Mutating a minibinder against tropinone reductase I

The binder covers a largely hydrophobic surface of tropinone reductase I from Pentapetalae, made up of an exposed β-strand, the face of a neighboring helix, and a short segment bearing a tryptophan. The target sequence may represent only part of the enzyme. All structures and binding effects described here are inferred by computation, not observed in experiments.

Target sequence: MAQEGNGNSSRCSSHNGDNGNRWSLQGMTALVTGGTKGIGHAVVEELARLGATVYTCSRNEAEINECLKDWKSKGFRVAGSACDVSSKSEREKLMFAVSSVFHGKLNILVSLTRP

Starting binder, 74 residues: EEFAAIEMKTKKGGKYRLEITNRKDGSLEMLLSNKKGEQVEFFISNPNDSKKIRGLEKVIKKVFKKFIKEEENQ

Here is the predicted structure of the unmutated complex.
Amino acid sequence: MAQEGNGNSSRCSSHNGDNGNRWSLQGMTALVTGGTKGIGHAVVEELARLGATVYTCSRNEAEINECLKDWKSKGFRVAGSACDVSSKSEREKLMFAVSSVFHGKLNILVSLTRP
Amino acid sequence: EEFAAIEMKTKKGGKYRLEITNRKDGSLEMLLSNKKGEQVEFFISNPNDSKKIRGLEKVIKKVFKKFIKEEENQ
């Protein structure tokens, strides 16, 4: 018998095959700044894969549009817009858009900062 | 309000700091930073929703792993 860890869920140590519904983020809303590259992209995908609804942004409009298309094709619930988060006025417009999409409910904020 | 900080070293000698704040209003703030000053921060307004807590833990773990891995590959 091979070791447990893939494809076989019935054993004395059944906690390894326990259902993943306890890991669900369905109903959770998240804003991820800088979600088109690197760690931000990973954050968006992991949140969405678990069922969260995500709003994200990037300074680069072409990059955000490309990512949104890709995420839609994967069935992820992700929205987004171009935003330079160093600009106060653009941050305010972002927060208005986020509030509109999430109907005033934001559970998770993820921000990434480079010095 | 409760605050904890942990300093960590990776196998390749990179140094990281994880700061965790349980705020008085019940929200959770987590901040992972490296010696270059790069940071990833999570702010969660209602982390004690018991049916969602494991999903949040999974996301945070994966993101922190990736943050450390990307630093080691620079």
């Amino acid at each position: 018998m091979a070791q447990e860890g893939n494809g076989n869920s019935s054993r004395c140590s059944s906690h390894n095959g326990d259902n993943g519904n306890r890991w669900s983020l369905q109903g959770m809303t998240a804003l991820v700044t800088g979600g088109t590259k690197g760690i931000g992209h990973a954050v968006v995908e992991e949140l969405a894969r678990l069922g969260a609804t995500v709003y994200t942004c990037s300074r680069n409009e072409a990059e955000i549009n490309e990512c949104l298309k890709d995420w839609k094709s994967k069935g992820f619930r992700v929205a987004g817009s171009a935003c330079d988060v160093s600009s106060k006025s653009e941050r305010e417009k972002l927060m208005f858009a986020v509030s509109s999409v999430f109907h005033g409910k934001l559970n998770i904020l993820v921000s990434l900062t480079r010095p | 309000e409760e605050f904890a900080a942990i300093e960590m070293k990776t196998k390749k000698g990179g140094k990281y700091r994880l700061e965790i704040t349980n705020r008085k209003d019940g929200s959770l703030e987590m901040l992972l930073s490296n010696k270059k000053g790069e940071q990833v921060e999570f702010f969660i307004s209602n982390p004690n929703d018991s049916k969602k807590i494991r999903g949040l833990e999974k996301v945070i773990k994966k993101v922190f792993k990736k943050f450390i891995k990307e630093e080691e590959n620079q």

The binder's fourth strand and the following loop pair with the target strand, forming backbone hydrogen bonds from binder Q39, E41, F43 and S45 to target T113, S111, L109 and N107, respectively. The binder's helix lies across target W23 and the helical face running from I39 to L50. Each candidate is built from and compared with the reference, the best design so far. Mutations always refer to the binder.

E38L is expected to give a much stronger binder and becomes the reference. At this end of the strand, the glutamate forms a salt bridge with target R114, whereas leucine only grazes target T113, R114 and P115. Binder E70 takes over the salt bridge, so the gain may come from keeping that charge pair while placing a nonpolar group nearby.

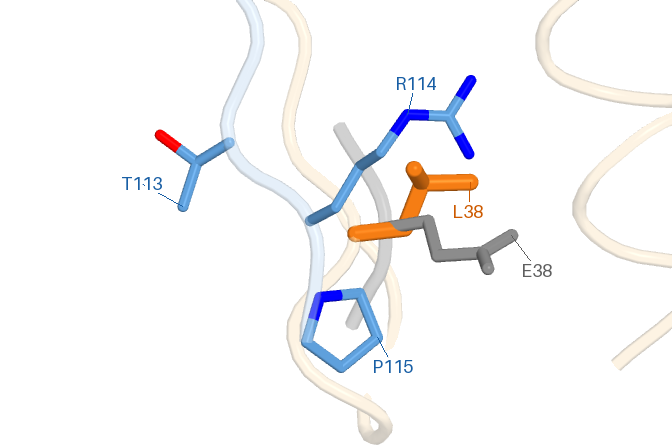
E38L beside target T113, R114 and P115, with the old side chain in gray, the new one in orange and target residues in blue. The close-ups each come from a single predicted structure, whose polar contacts are dashed; the text goes by what most predictions agree on, which may be fewer bonds.

Q39E makes no appreciable computed difference and is not kept. Either residue hydrogen-bonds to target T113 through the backbone, which does not require a particular side chain.

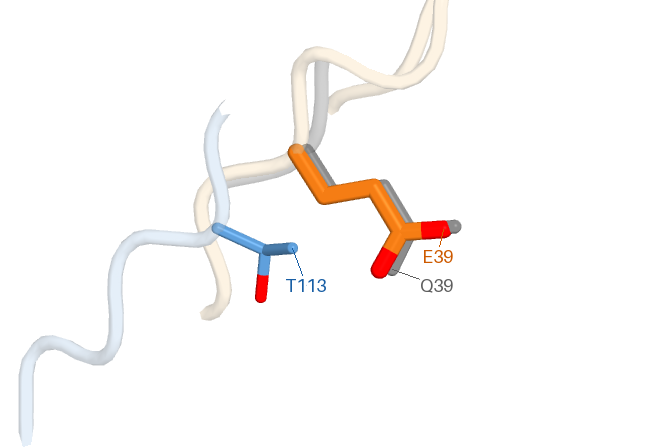
Q39E next to target T113.

L38R+F67N is computed to be highly unfavorable, and the binder can no longer be placed reliably. Arginine would bring positive charge near target R114, while asparagine removes a helix aromatic that contacts target I39 in the starting design. Either could be responsible.

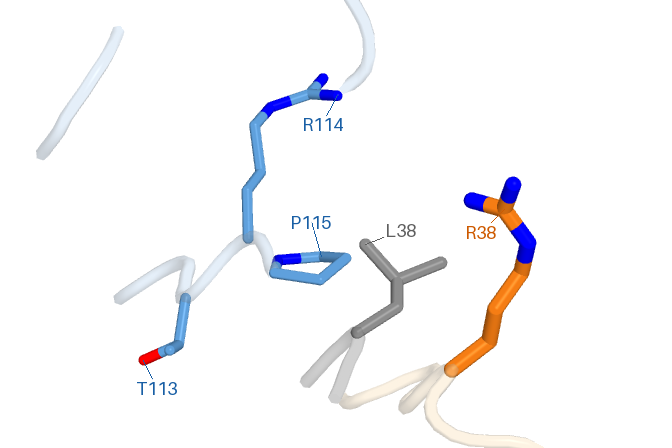
L38R, overlaid on the earlier design's pose, with target T113, R114 and P115.

G55V is expected to make a weaker binder. The helix glycine sits lightly against target W23, L25 and L50. Valine makes fuller contact with target S24, L25 and L50, but binder R54 and K58 both lose W23, and K58 also loses L50. The extra bulk probably holds the helix away from the tryptophan.

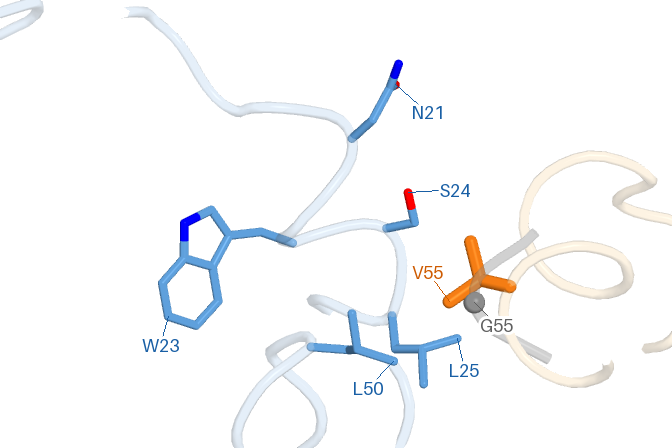
G55V among target W23, S24, L25 and L50.

L38F+E70K is also computed to be unfavorable. Phenylalanine rests against target I39, R114 and P115, but the lysine cannot sustain the salt bridge to R114, and binder K52 loses target L25. The broken charge pair is a plausible cause, although the mutations are not separated.

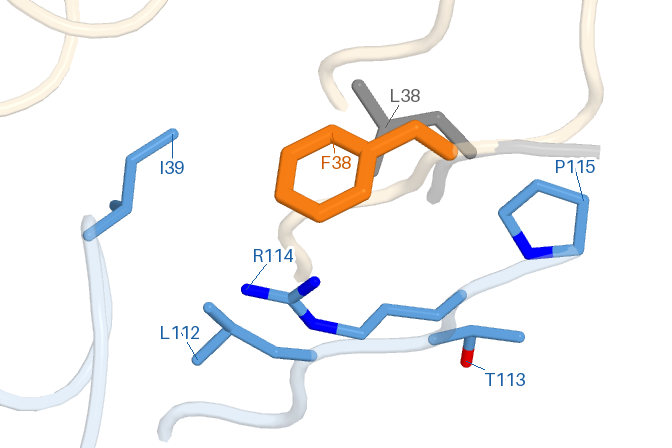
L38F near target I39, R114 and P115.

With E41K+V59A, a far weaker binder is expected. Strand position 41 keeps its backbone bond to target S111. In the helix, valine lies against target L47, which alanine scarcely reaches, and binder K52 again loses target L25. Poorer hydrophobic filling may explain the drop, though the charge reversal could contribute.

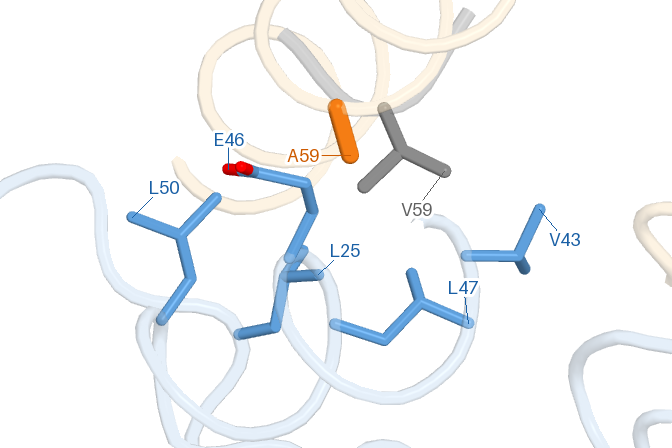
V59A facing target V43, E46, L47 and L50.

K52R+V59L comes out about level in the computation, so the reference stands. The loop arginine keeps target M28 but gives up L25 and a hydrogen bond to the Q26 backbone. Leucine holds target L47 and adds E46. Elsewhere, binder I44 gains target I108, while contacts with target V110 and W23 are lost, so the changes may offset one another.

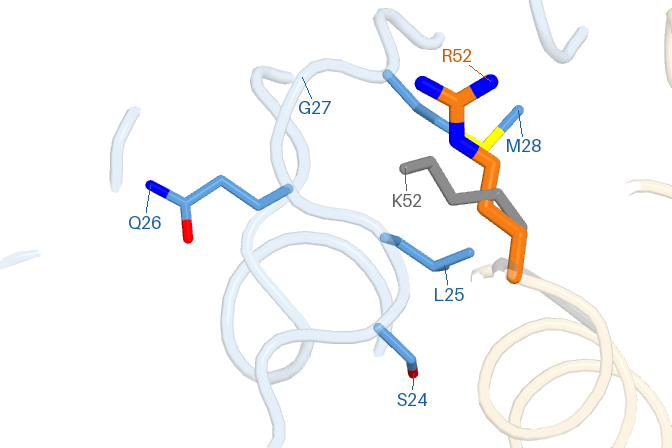
K52R alongside target L25, Q26 and M28.

K51S+R54M is computed to be favorable, and both mutations carry forward. Loop position 51 stays at the fringe of the interface. In the helix, methionine preserves the arginine's contact with target W23 and adds both contact and a backbone hydrogen bond with target R22. Removing two positive charges near that arginine may help, but neither mutation is tested alone.

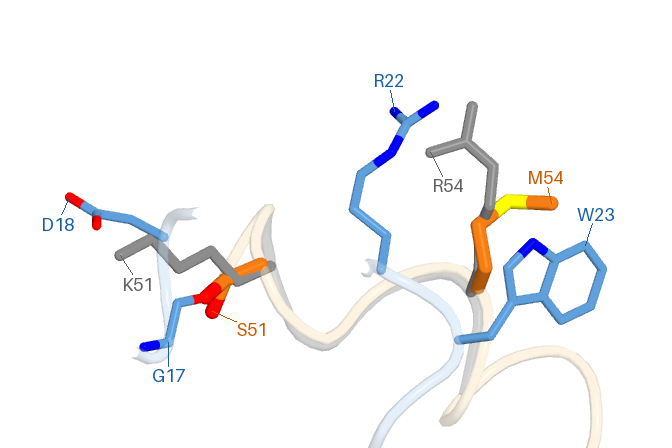
R54M and K51S near target R22 and W23.

F42Y+S45G is expected to bind far more weakly, and no dependable binding arrangement emerges. In the reference, binder F42 lies against target I108 and V110, and binder S45 hydrogen-bonds to target N107. A hydroxyl in that nonpolar patch could be costly, as could a flexible glycine where the strand pairing ends.

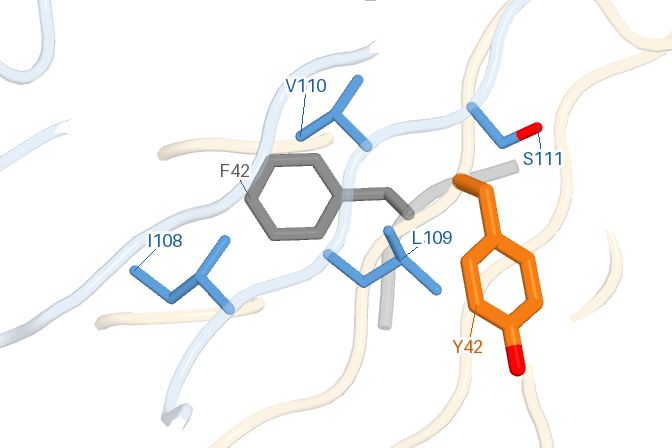
F42Y, superimposed on the earlier design's pose, with target I108, L109, V110 and S111.

F43R+K58R is expected to be a stronger binder and becomes the reference. Strand position 43 retains its backbone bond to target L109. Helix R58 stays against target W23 and L50 but lacks the lysine's salt bridge with E46, while binder L38 gains target I39. These contacts do not clearly explain the improvement.

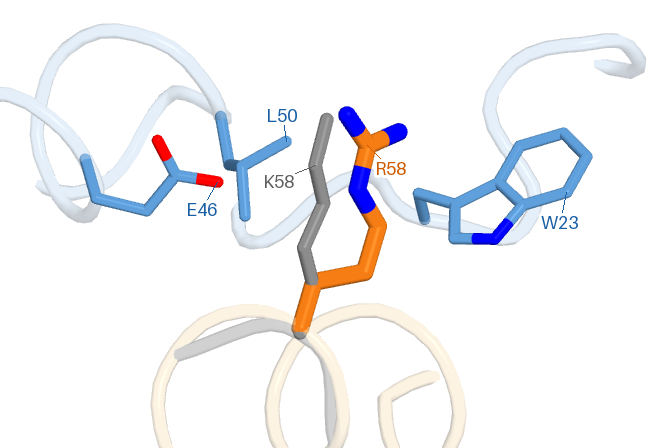
K58R with target W23, E46 and L50.

Q39E+E41F leaves predicted binding essentially unchanged and is set aside. Both backbone bonds persist, and phenylalanine adds contact with target L109 and S111, but binder L38 loses target I39. The added aromatic contact brings no net benefit in this combination.

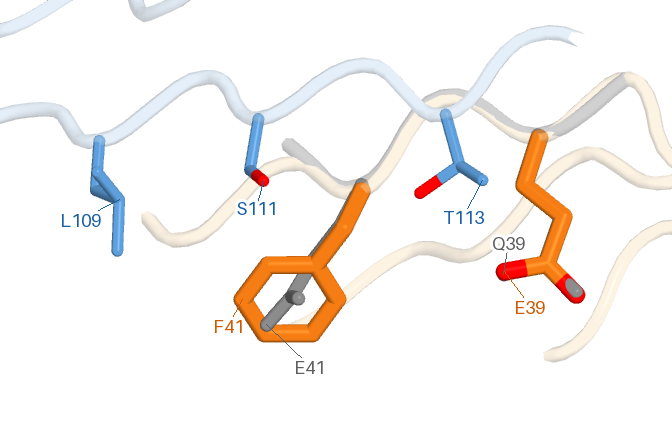
E41F and Q39E along target L109, S111 and T113.

E41F+F42I is computed to be favorable and is adopted as the reference. Binder F41 again covers target L109 and S111. Isoleucine gives up the old ring's contacts with target I108 and V110 and only brushes L109. In the helix, binder V63 gains target V43, while binder F67 loses target I39. Because E41F gives no gain alongside Q39E, the smaller residue at 42 may matter, perhaps by letting the helix settle differently, but it is never tested alone.

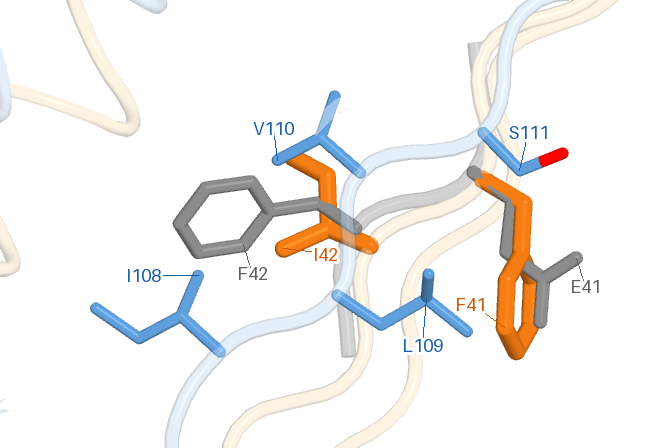
E41F and F42I across from target I108, L109, V110 and S111.

S45N is computed to be neutral and is not retained. Asparagine keeps the backbone pairing with target N107, while the other hydrogen bond shifts from the backbone of N107 to that of L106. Either small polar residue seems to suit this loop.

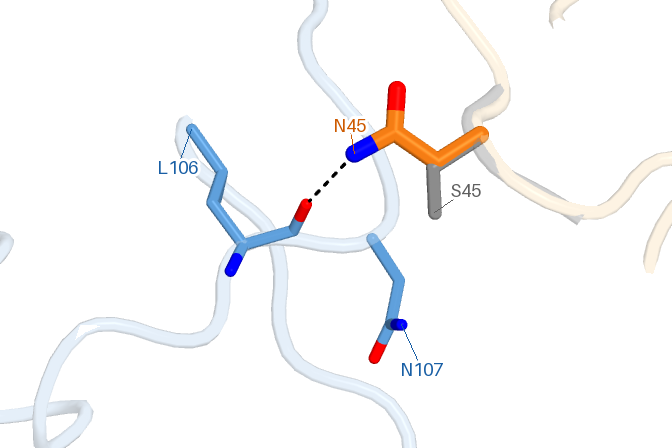
S45N beside target L106 and N107.

For R58A, expected binding is about the same, and arginine stays. Alanine still touches target W23 but loses E46 and L50, while binder M54 and G55 gain backbone bonds to target R22. A long side chain appears dispensable here, possibly because the nearby backbone compensates.

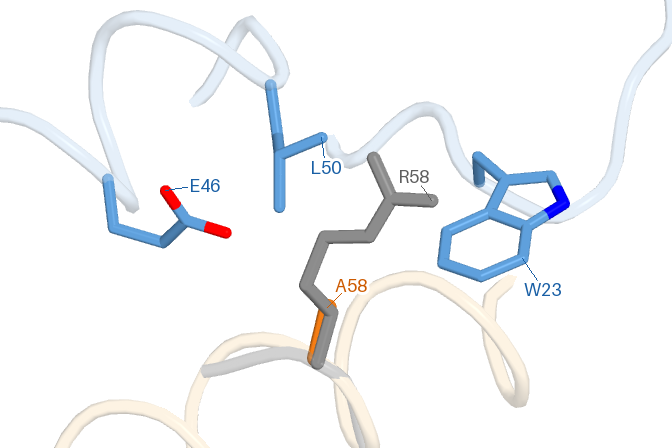
R58A opposite target W23, E46 and L50.

S45N+V63A likewise produces no clear computed change and is not adopted. Asparagine bonds as it does alone, and the helix alanine largely withdraws from target V43. New contacts may make up for this: binder I42 reaches target V110, binder K62 reaches target A42, and binder R58 forms a salt bridge with target E46.

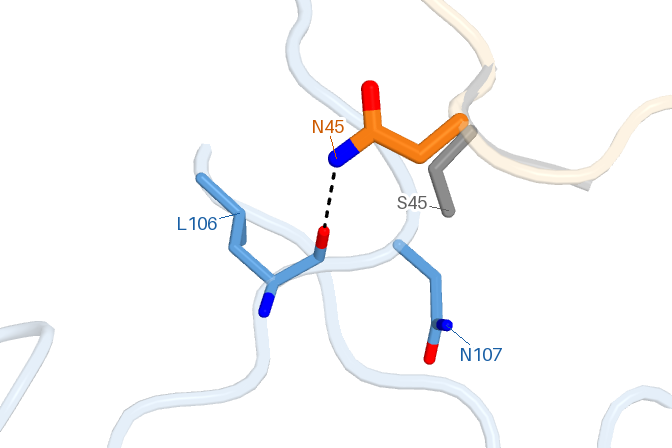
S45N with target L106 and N107.

A weaker binder is expected from L38F+F41W. Phenylalanine at 38 leans on target I39 and R114, but binder V40 loses target I39. Tryptophan keeps the backbone bond to target S111 without reproducing the side-chain contacts with L109 and S111. One or both larger rings may fit the strand poorly.

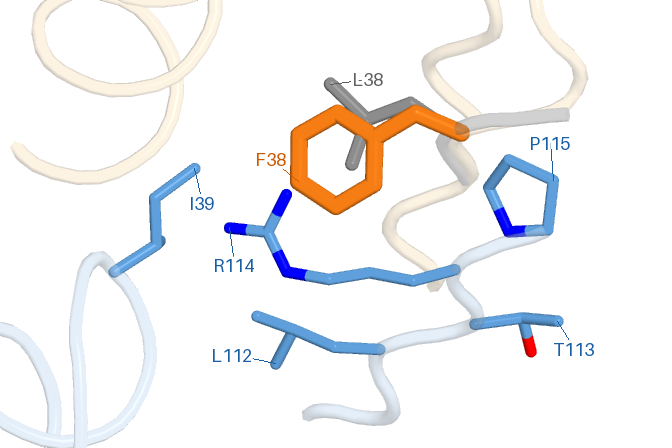
L38F beside target I39, R114 and P115.

K62R+K66A is computed to be neither favorable nor unfavorable, and the reference is kept. Arginine maintains contact with target E46, and alanine keeps target I39 while losing A42. Binder L56 gains target M28 and binder F67 regains target I39, suggesting that this helix face can absorb modest changes.

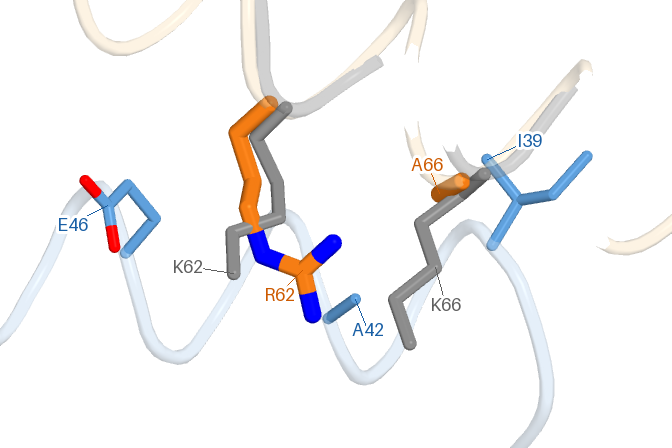
K66A and K62R facing target I39, A42 and E46.

L38W+Q74Y is computed to be unfavorable. Tryptophan lies against target R114 and P115, while the terminal tyrosine makes no lasting contact where glutamine grazes P115. Binder V40 loses target I39, and binder K62 moves near the like-charged target R49. The large ring may be shifting the binder, though its effect is not isolated.

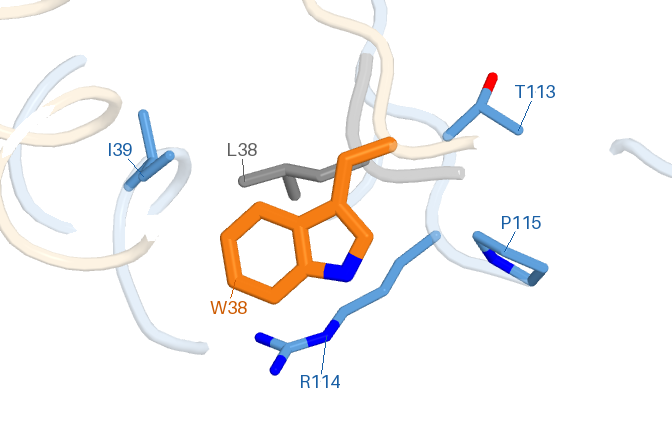
L38W near target I39, T113, R114 and P115.

L38A is expected to weaken binding. Alanine skims target T113 and P115 but no longer reaches I39 or R114. Binder V40 again loses target I39, despite gains between binder K62 and target E46 and between binder F67 and target I39. Leucine's light contacts seem to matter, perhaps by keeping the end of the strand seated.

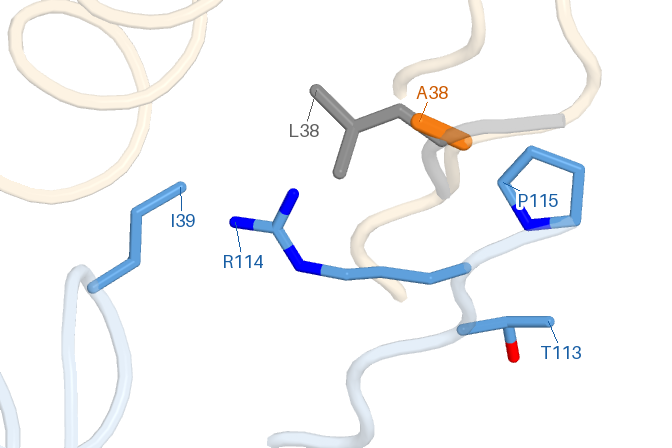
L38A with target I39, T113, R114 and P115.

The best design overall carries E38L+E41F+F42I+F43R+K51S+R54M+K58R. It is expected to be a much stronger binder than the starting design, and its interface is predicted with confidence.

Final binder: EEFAAIEMKTKKGGKYRLEITNRKDGSLEMLLSNKKGLQVFIRISNPNDSSKIMGLERVIKKVFKKFIKEEENQ

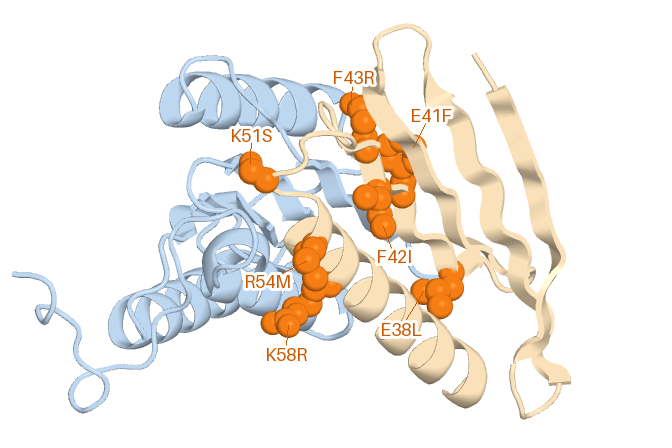
The whole final complex, with the target in pale blue, the binder in pale orange, and side chains that differ from the start as orange spheres.

Against this target, the predictions favor a binder whose positions 39, 41, 43 and 45 pair through the backbone with target T113, S111, L109 and N107. Glutamine or glutamate serves at 39, and serine or asparagine at 45. Leucine is the best residue tried at 38, with binder V40 against target I39 and L112 and binder E70 paired with target R114. Binder F41 with I42, S51 with M54, and R43 with R58 are favored as pairs, although R58 can later be shortened without predicted cost.

Along the helix, the predictions favor M54 against target R22 and W23, glycine at 55, L56 against target L25 and I108, and valine or leucine at 59 against target L47. Positions 58, 62, 63 and 66 appear more tolerant. They argue against valine at 55 and against glutamate or alanine at 38. Arginine or aromatics at 38, lysine or tryptophan at 41, tyrosine at 42, glycine at 45, alanine at 59, asparagine at 67, lysine at 70 and tyrosine at 74 also merit caution, although each appears only in an unfavorable pair, so its own effect remains uncertain.